Engineer: The target is a 4,5-dioxygenase with this sequence: MQRIKGYHAHVYFDASTIDQARVLCEEASRLFPLKMGRVHERPVGPHPDWSCQLSFDPQYIGVVLPWLALYRKGLVIFLHPNTGDELADHTDHAIWMGAMRPLDLSVF

The starting binder is a nanobody: QLQLVESGGGLVQAGGSMRLSCAASGTSIGDAVGWHRQAPGKQRELVAKILWDVPIYDDSVKGRFTISRDNTKNTVYLQMNSLKVEDTAVYYCAALSPSRGYTEYWGQGTQVTVSS

Co-folded model of the target and the binder:
């Protein structure tokens, strides 16, 4: 039985959009009780791009998701639940804003 | 220009209840509004806020306080139940930037005193 224990939203960017992405993540962390991760200036884990992770409790999905949709301004966002099934969370349960990006699933 | 005026504070015994009101004037109250408090000798801290009808609470008040708004009256409320002496503070209404998360406007504050 899968239960949603939390969400991750990964804000993707590159050298030309890193400042925009950092500002978005910082604004989200001021508005919502979420954990802003490191601003990665290289691909890490399954992610093909540079990224910053936002982590938050399930009760906030209904406000964080639409907020990101409204303010991402063209940045690609990969959002997924945390259910304990990492592969499914990054495939069947994935939510993409803007575009889909090829994940490195070999890390699961 | 937006003006915020708090009311409803006063003296209450521990375990009691109180409702604060924040009346906005000048313009409509925005999408992001909240309550902060400042106890003597402490920094001002968030109590509760609401963005697009979604409330967010500080852990110290969760389950005891309820934030709400009435857009037809341009008013925000804070219902405070099961009050503790530690809740004693000046309570401030705040209007926030929904995109930036900073407070743009503050009210004058209303004193809440919880006696044992």
């Amino acid at each position: 039985m899968q239960r949603i224990k939390g969400y991750h939203a990964h804000v993707y960017f590159d050298a030309s959009t890193i400042d925009q992405a950092r500002v978005l993540c910082e604004e989200a962390s001021r508005l919502f009780p979420l954990k802003m991760g490191r601003v990665h200036e290289r691909p890490v884990g399954p992610h093909p791009d540079w990224s910053c992770q936002l982590s938050f409790d399930p009760q906030y999905i209904g406000v964080v998701l639409p907020w990101l949709a409204l303010y991402r301004k063209g940045l690609v966002i990969f959002l997924h639940p945390n259910t304990g099934d990492e592969l499914a969370d990054h495939t069947d349960h994935a939510i993409w804003m803007g575009a889909m990006r090829p994940l490195d699933l070999s890390v699961f | 220009q937006l003006q915020l005026v708090e009311s409803g504070g006063g003296l209450v015994q521990a375990g009691g209840s109180m409702r604060l009101s924040c009346a906005a004037s000048g313009t409509s109250i925005g999408d992001a509004v909240g309550w902060h408090r400042q106890a003597p000798g402490k920094q001002r801290e968030l109590v509760a806020k609401i963005l697009w009808d979604v409330p967010i609470y500080d852990d110290s008040v969760k389950g005891r306080f309820t934030i709400s708004r009435d857009n037809t009256k341009n008013t925000v409320y804070l219902q405070m139940n099961s009050l503790k002496v530690e809740d004693t503070a000046v309570y401030y209404c705040a209007a926030l930037s929904p995109s930036r998360g900073y407070t743009e406007y503050w009210g004058q504050g209303t004193q809440v005193t919880v006696s044992s």

How does it sit?

Analyst: Every structure and binding outcome here comes from calculation, not from experiment. Numbering runs sequentially along each chain, without an antibody scheme.

The nanobody lies against a largely helical surface. In its CDR2, Lys49 hydrogen-bonds to the backbone of target Arg30 and Leu31 and also rests on Leu31. Leu51 meets target Phe32 and Val63, while Trp52 spreads over target Val63, Pro66, Trp67 and Leu70. Val54 touches target Val63, and Ile56 lies against target Phe32, Pro33 and Tyr60.

In CDR3, the Pro98 backbone hydrogen-bonds to target Trp67, Ser99 touches target Tyr71, and Tyr102 meets target Arg30. Each mutant is compared with the parent, meaning the best design so far.

Engineer: What does Val54Glu do in CDR2?

Analyst: Predicted binding is reduced. Valine touches target Val63, whereas the mutant cannot be placed reliably. A charge is probably unwelcome beside that nonpolar side chain.

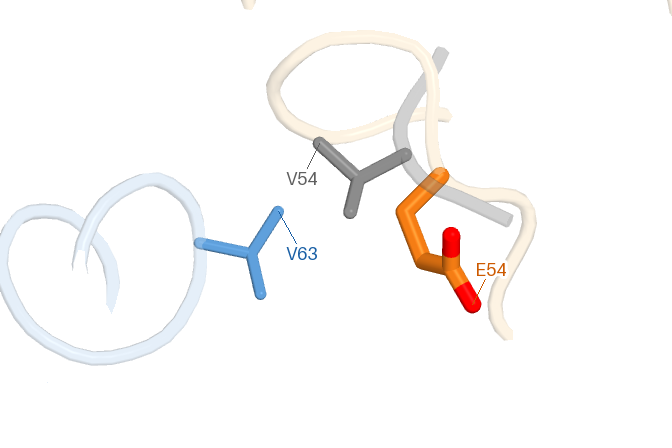
Val54Glu beside target Val63, with the old side chain in gray, the new one in orange and target residues in blue. These views use one predicted model apiece and draw its polar contacts as dashes; some don't hold up in repeat predictions, and the text doesn't count them.

Engineer: And Ser99Thr, in CDR3?

Analyst: The calculation disfavors it. Serine sits against target Tyr71, and with threonine no dependable arrangement emerges. The extra methyl group may crowd that spot or alter the loop.

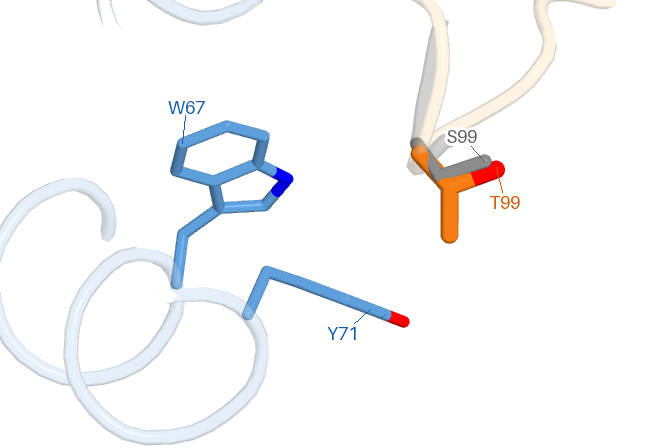
Ser99Thr with target Trp67 and Tyr71.

Engineer: How does Trp52His fare?

Analyst: The predicted effect is negative. Tryptophan spans target Val63, Pro66, Trp67 and Leu70, and a smaller, more polar ring presumably covers that patch poorly. The mutant's placement is uncertain.

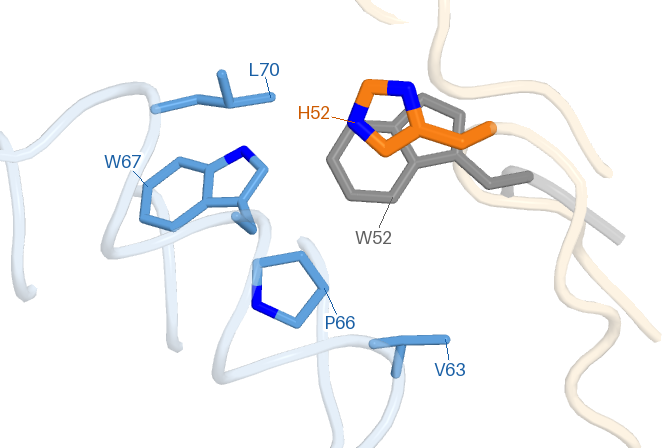
Trp52His with target Val63, Pro66, Trp67 and Leu70.

Engineer: What about Lys49Gln?

Analyst: It lowers predicted binding. Lysine donates hydrogen bonds to the backbone of target Arg30 and Leu31. Glutamine, shorter and neutral, may not reproduce them, although there is no trustworthy model of its contacts.

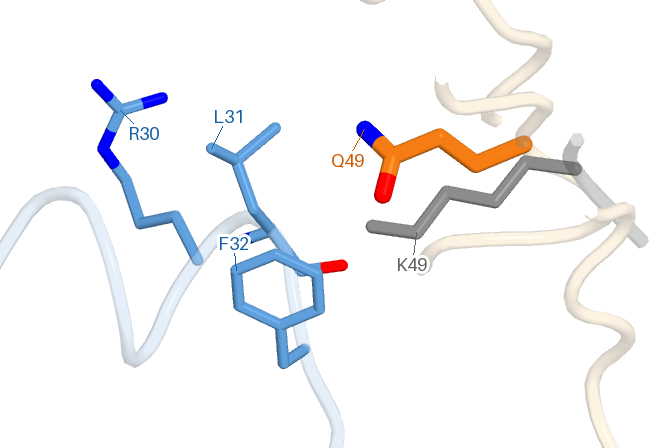
Lys49Gln near target Arg30, Leu31 and Phe32.

Engineer: What happens with Trp52Leu?

Analyst: It is disfavored by the calculation, and the docking is unresolved. Leucine is nonpolar but much smaller than tryptophan. Taken with histidine, this suggests that the patch around target Pro66 and Trp67 needs a broad ring.

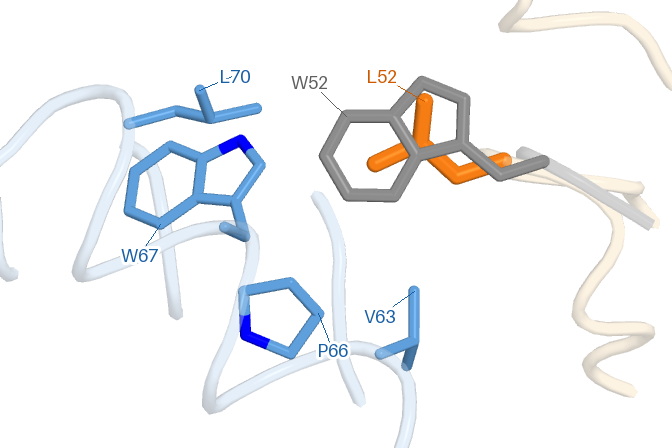
Trp52Leu laid onto the parent's pose, with target Val63, Pro66, Trp67 and Leu70.

Engineer: And Lys49Phe?

Analyst: Predicted binding drops, so the starting design remains the parent. The mutant has no well-defined position on the target. Phenylalanine's side chain cannot hydrogen-bond to the target backbone, and both replacements lack lysine's long, charged reach, which may be what matters.

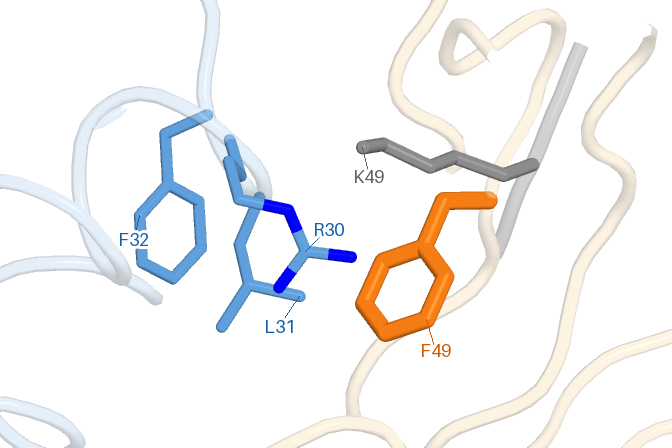
Lys49Phe near target Arg30, Leu31 and Phe32.

Engineer: What does Val54Phe give?

Analyst: Predicted binding is greatly improved, and this mutant becomes the parent. Phenylalanine keeps valine's contact with target Val63 and adds target Tyr60, though binder Ile56 loses touch with target Phe32. A large nonpolar ring appears to suit this aromatic and aliphatic surface in a way that glutamate does not.

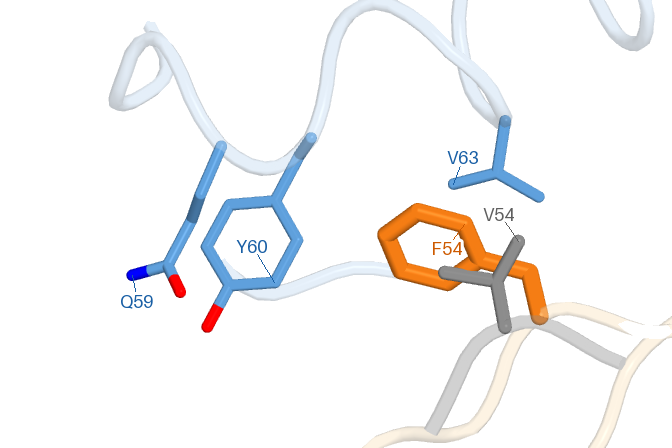
Val54Phe with target Gln59, Tyr60 and Val63.

Engineer: How about Arg100Tyr in CDR3?

Analyst: Its predicted effect is negative. In the parent, arginine lies against target Glu27, and its backbone hydrogen-bonds to target Arg30. Tyrosine has only a backbone hydrogen bond to Glu27. Binder Pro98 gains target Tyr71, but binder Tyr102 loses Arg30, so the ring may push the loop into a poorer fit.

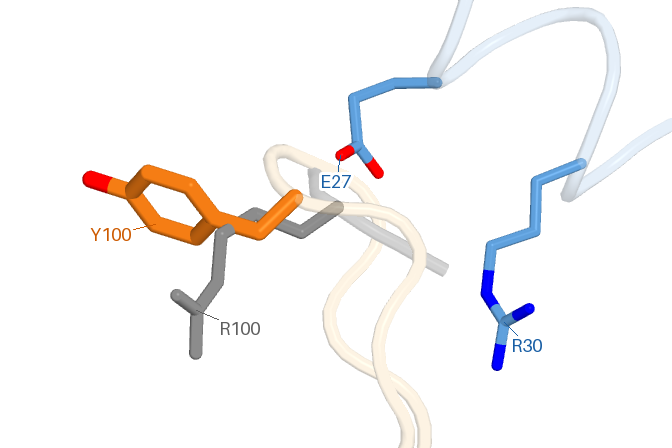
Arg100Tyr with target Glu27 and Arg30.

Engineer: And Pro98Tyr?

Analyst: Predicted binding is sharply reduced. Tyrosine reaches target Leu31, Trp67 and Tyr71, but the backbone hydrogen bond to Trp67 disappears. Binder Ser99 also leaves Tyr71, and binder Arg100 loses both target Glu27 and Arg30. The bulky ring seems to win its contacts by displacing its neighbors.

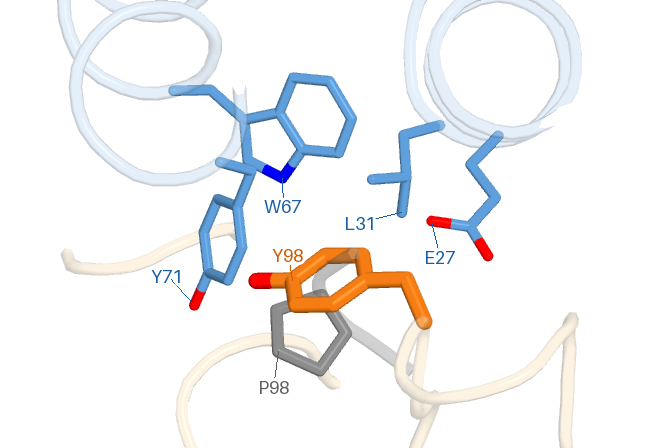
Pro98Tyr, with the parent laid onto the new pose, near target Glu27, Leu31, Trp67 and Tyr71.

Engineer: What does Pro98Leu do?

Analyst: The calculation favors it, and it joins Val54Phe in the parent. Leucine adds contacts with target Leu31 and Tyr71 while keeping the backbone hydrogen bond to target Trp67. The only loss is between binder Arg100 and target Glu27. Leucine probably fills the space with less disturbance than tyrosine.

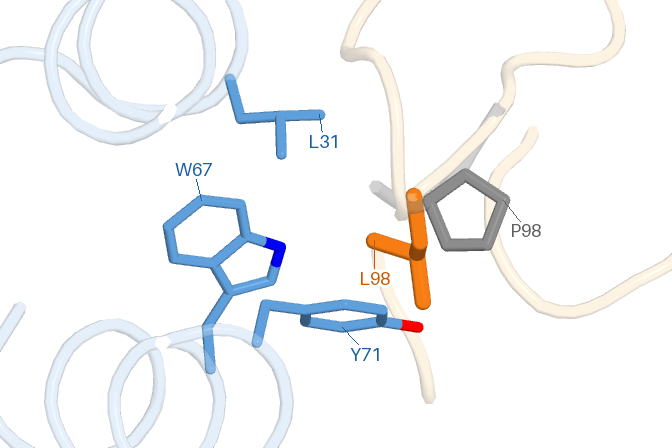
Pro98Leu with target Leu31, Trp67 and Tyr71.

Engineer: Back in CDR2, what about Leu51Ile?

Analyst: The predicted effect is positive, and the change is carried forward. In the current parent, leucine touches target Leu31 and Phe32. Isoleucine keeps both and also meets target Val63. The two side chains are the same size, so the gain likely comes from where they branch.

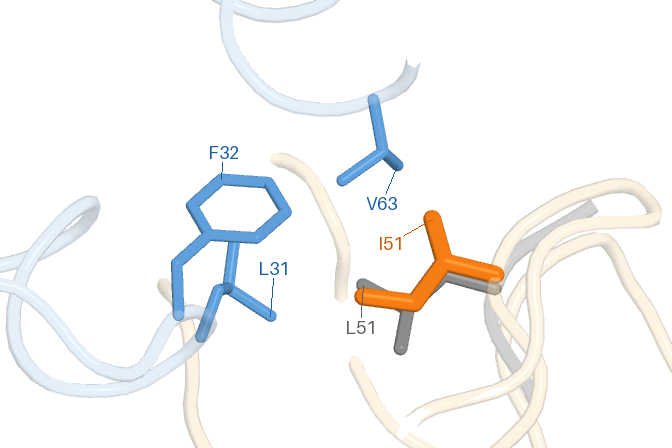
Leu51Ile with target Leu31, Phe32 and Val63.

Engineer: How does Ile56Glu fare?

Analyst: It is strongly disfavored by the calculation. Isoleucine rests on target Pro33 and Tyr60, while glutamate retains only Pro33. Binder Lys49 also loses its hydrogen bond to the target Arg30 backbone, and new packing between binder Leu98 and target Trp67 does not compensate. A carboxylate is probably a poor match for those ring surfaces.

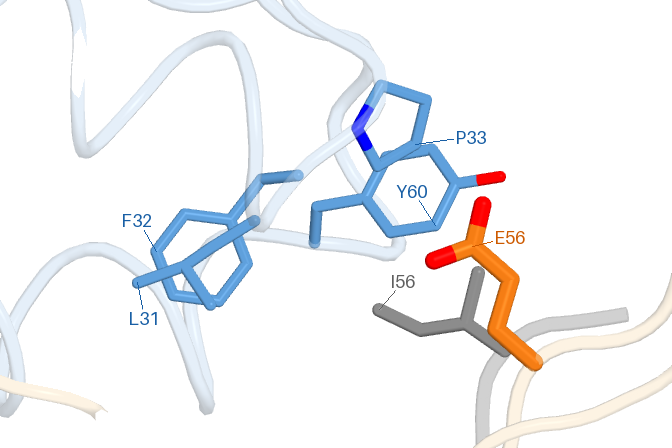
Ile56Glu with target Leu31, Phe32, Pro33 and Tyr60.

Engineer: And Ile51Pro?

Analyst: Predicted binding falls steeply. Isoleucine nestles among target Leu31, Phe32 and Val63, but the proline mutant finds no convincing fit. Proline has less reach and restricts the backbone, and either could matter.

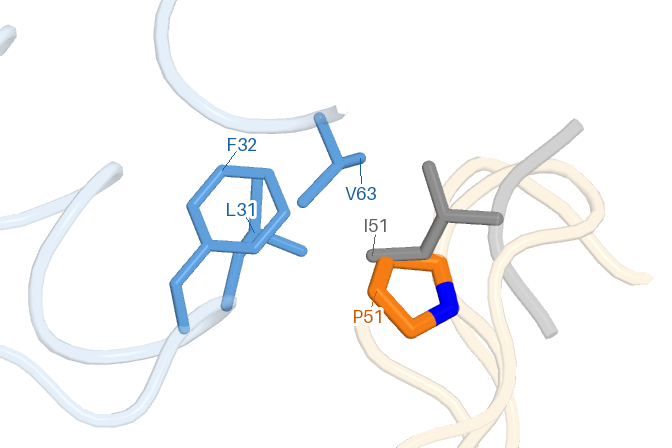
Ile51Pro with target Leu31, Phe32 and Val63.

Engineer: What happens with Arg100Asp?

Analyst: Predicted binding is essentially unchanged, so the parent keeps arginine. The backbone hydrogen bond to target Arg30 survives, aspartate touches target Glu27, and binder Leu98 gains packing with target Trp67. Tolerating a reversed charge suggests that the backbone bond, which tyrosine redirects, matters more than charge here.

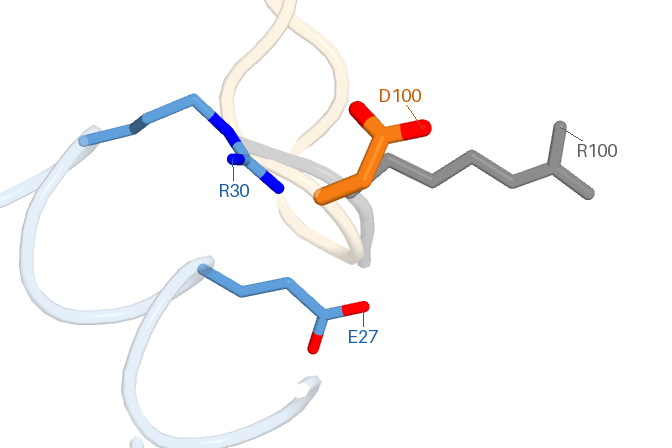
Arg100Asp with target Glu27 and Arg30.

Engineer: What about Ile51Arg?

Analyst: The predicted effect is strongly negative. Isoleucine's partners, target Leu31, Phe32 and Val63, are all nonpolar, and a long, charged side chain is likely costly among them. The mutant's modelled position is too uncertain to assign contacts.

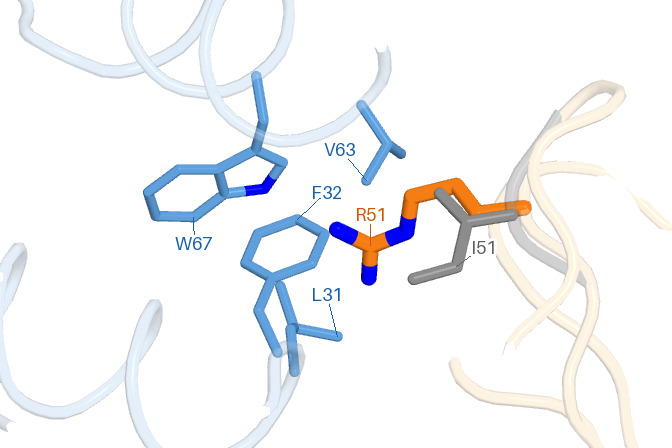
Ile51Arg laid onto the parent's pose, with target Leu31, Phe32, Val63 and Trp67.

Engineer: And Tyr102Phe in CDR3?

Analyst: The calculation is about neutral on it, and tyrosine stays. Tyrosine only grazes target Arg30, while phenylalanine rests against it more fully. Neither the hydroxyl nor that closer contact seems to count for much.

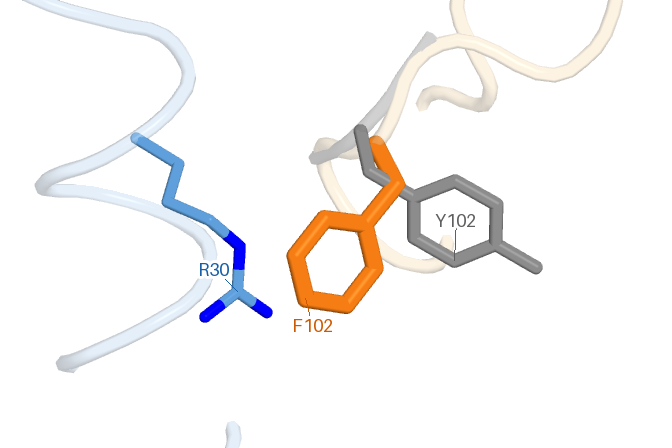
Tyr102Phe beside target Arg30.

Engineer: What does Phe54Leu do?

Analyst: Predicted binding is reduced, so phenylalanine is retained. Leucine still touches target Tyr60 and Val63, but binder Ile51 loses Val63. Since valine, glutamate and leucine all trail phenylalanine, its flat ring may both fit Tyr60 better and help seat the rest of CDR2.

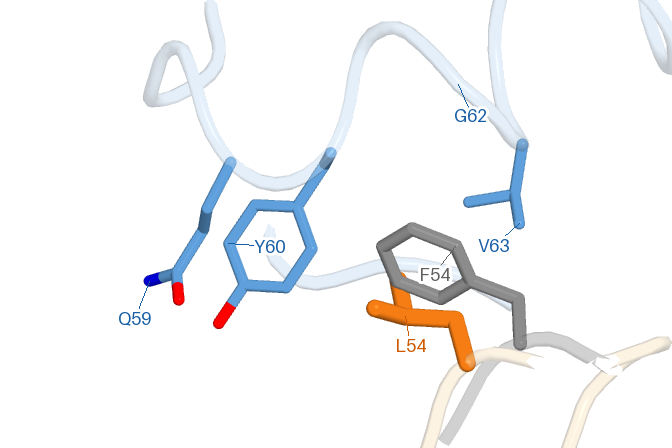
Phe54Leu with target Gln59, Tyr60, Gly62 and Val63.

Engineer: Which design is best overall?

Analyst: The one carrying Leu51Ile, Val54Phe and Pro98Leu. Its predicted binding is greatly improved over the start, and its interface is modelled with confidence. Its sequence is: QLQLVESGGGLVQAGGSMRLSCAASGTSIGDAVGWHRQAPGKQRELVAKIIWDFPIYDDSVKGRFTISRDNTKNTVYLQMNSLKVEDTAVYYCAALSLSRGYTEYWGQGTQVTVSS

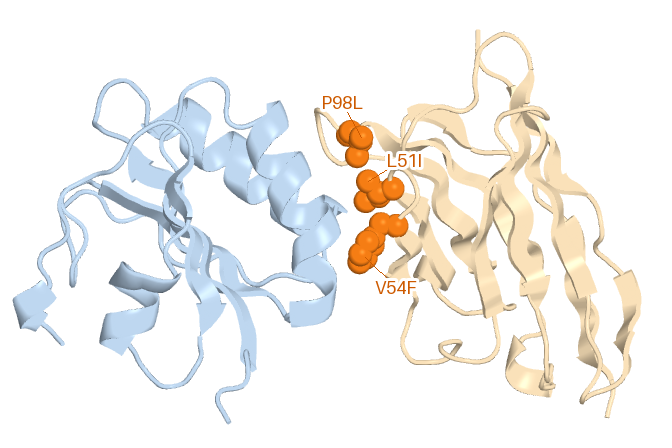
The final complex, with the target in pale blue, the binder in pale orange and the side chains of Leu51Ile, Val54Phe and Pro98Leu as orange spheres.

Engineer: What does this target want from a binder?

Analyst: The predictions favor a nonpolar CDR2 face supported by hydrogen bonds involving the backbone. They prefer broad aromatic rings at binder positions 52 and 54, with tryptophan over target Val63, Pro66, Trp67 and Leu70, and phenylalanine against target Tyr60 and Val63. Isoleucine suits position 51, among target Leu31, Phe32 and Val63, and position 56, against target Pro33 and Tyr60. Lysine is preferred at 49, where it reaches the backbone of target Arg30 and Leu31.

In CDR3, they favor a medium-sized leucine at 98 and a small serine at 99, with the backbone hydrogen bonds to target Trp67 and Arg30 intact. Position 100 tolerates aspartate, and 102 tolerates phenylalanine.

They disfavor charged residues in the nonpolar face, as with arginine at 51 and glutamate at 54 or 56. They also argue against proline at 51, smaller side chains at 52 or 54, glutamine or phenylalanine at 49, threonine at 99, and tyrosine at 98 or 100, where a new ring costs the loop its existing contacts.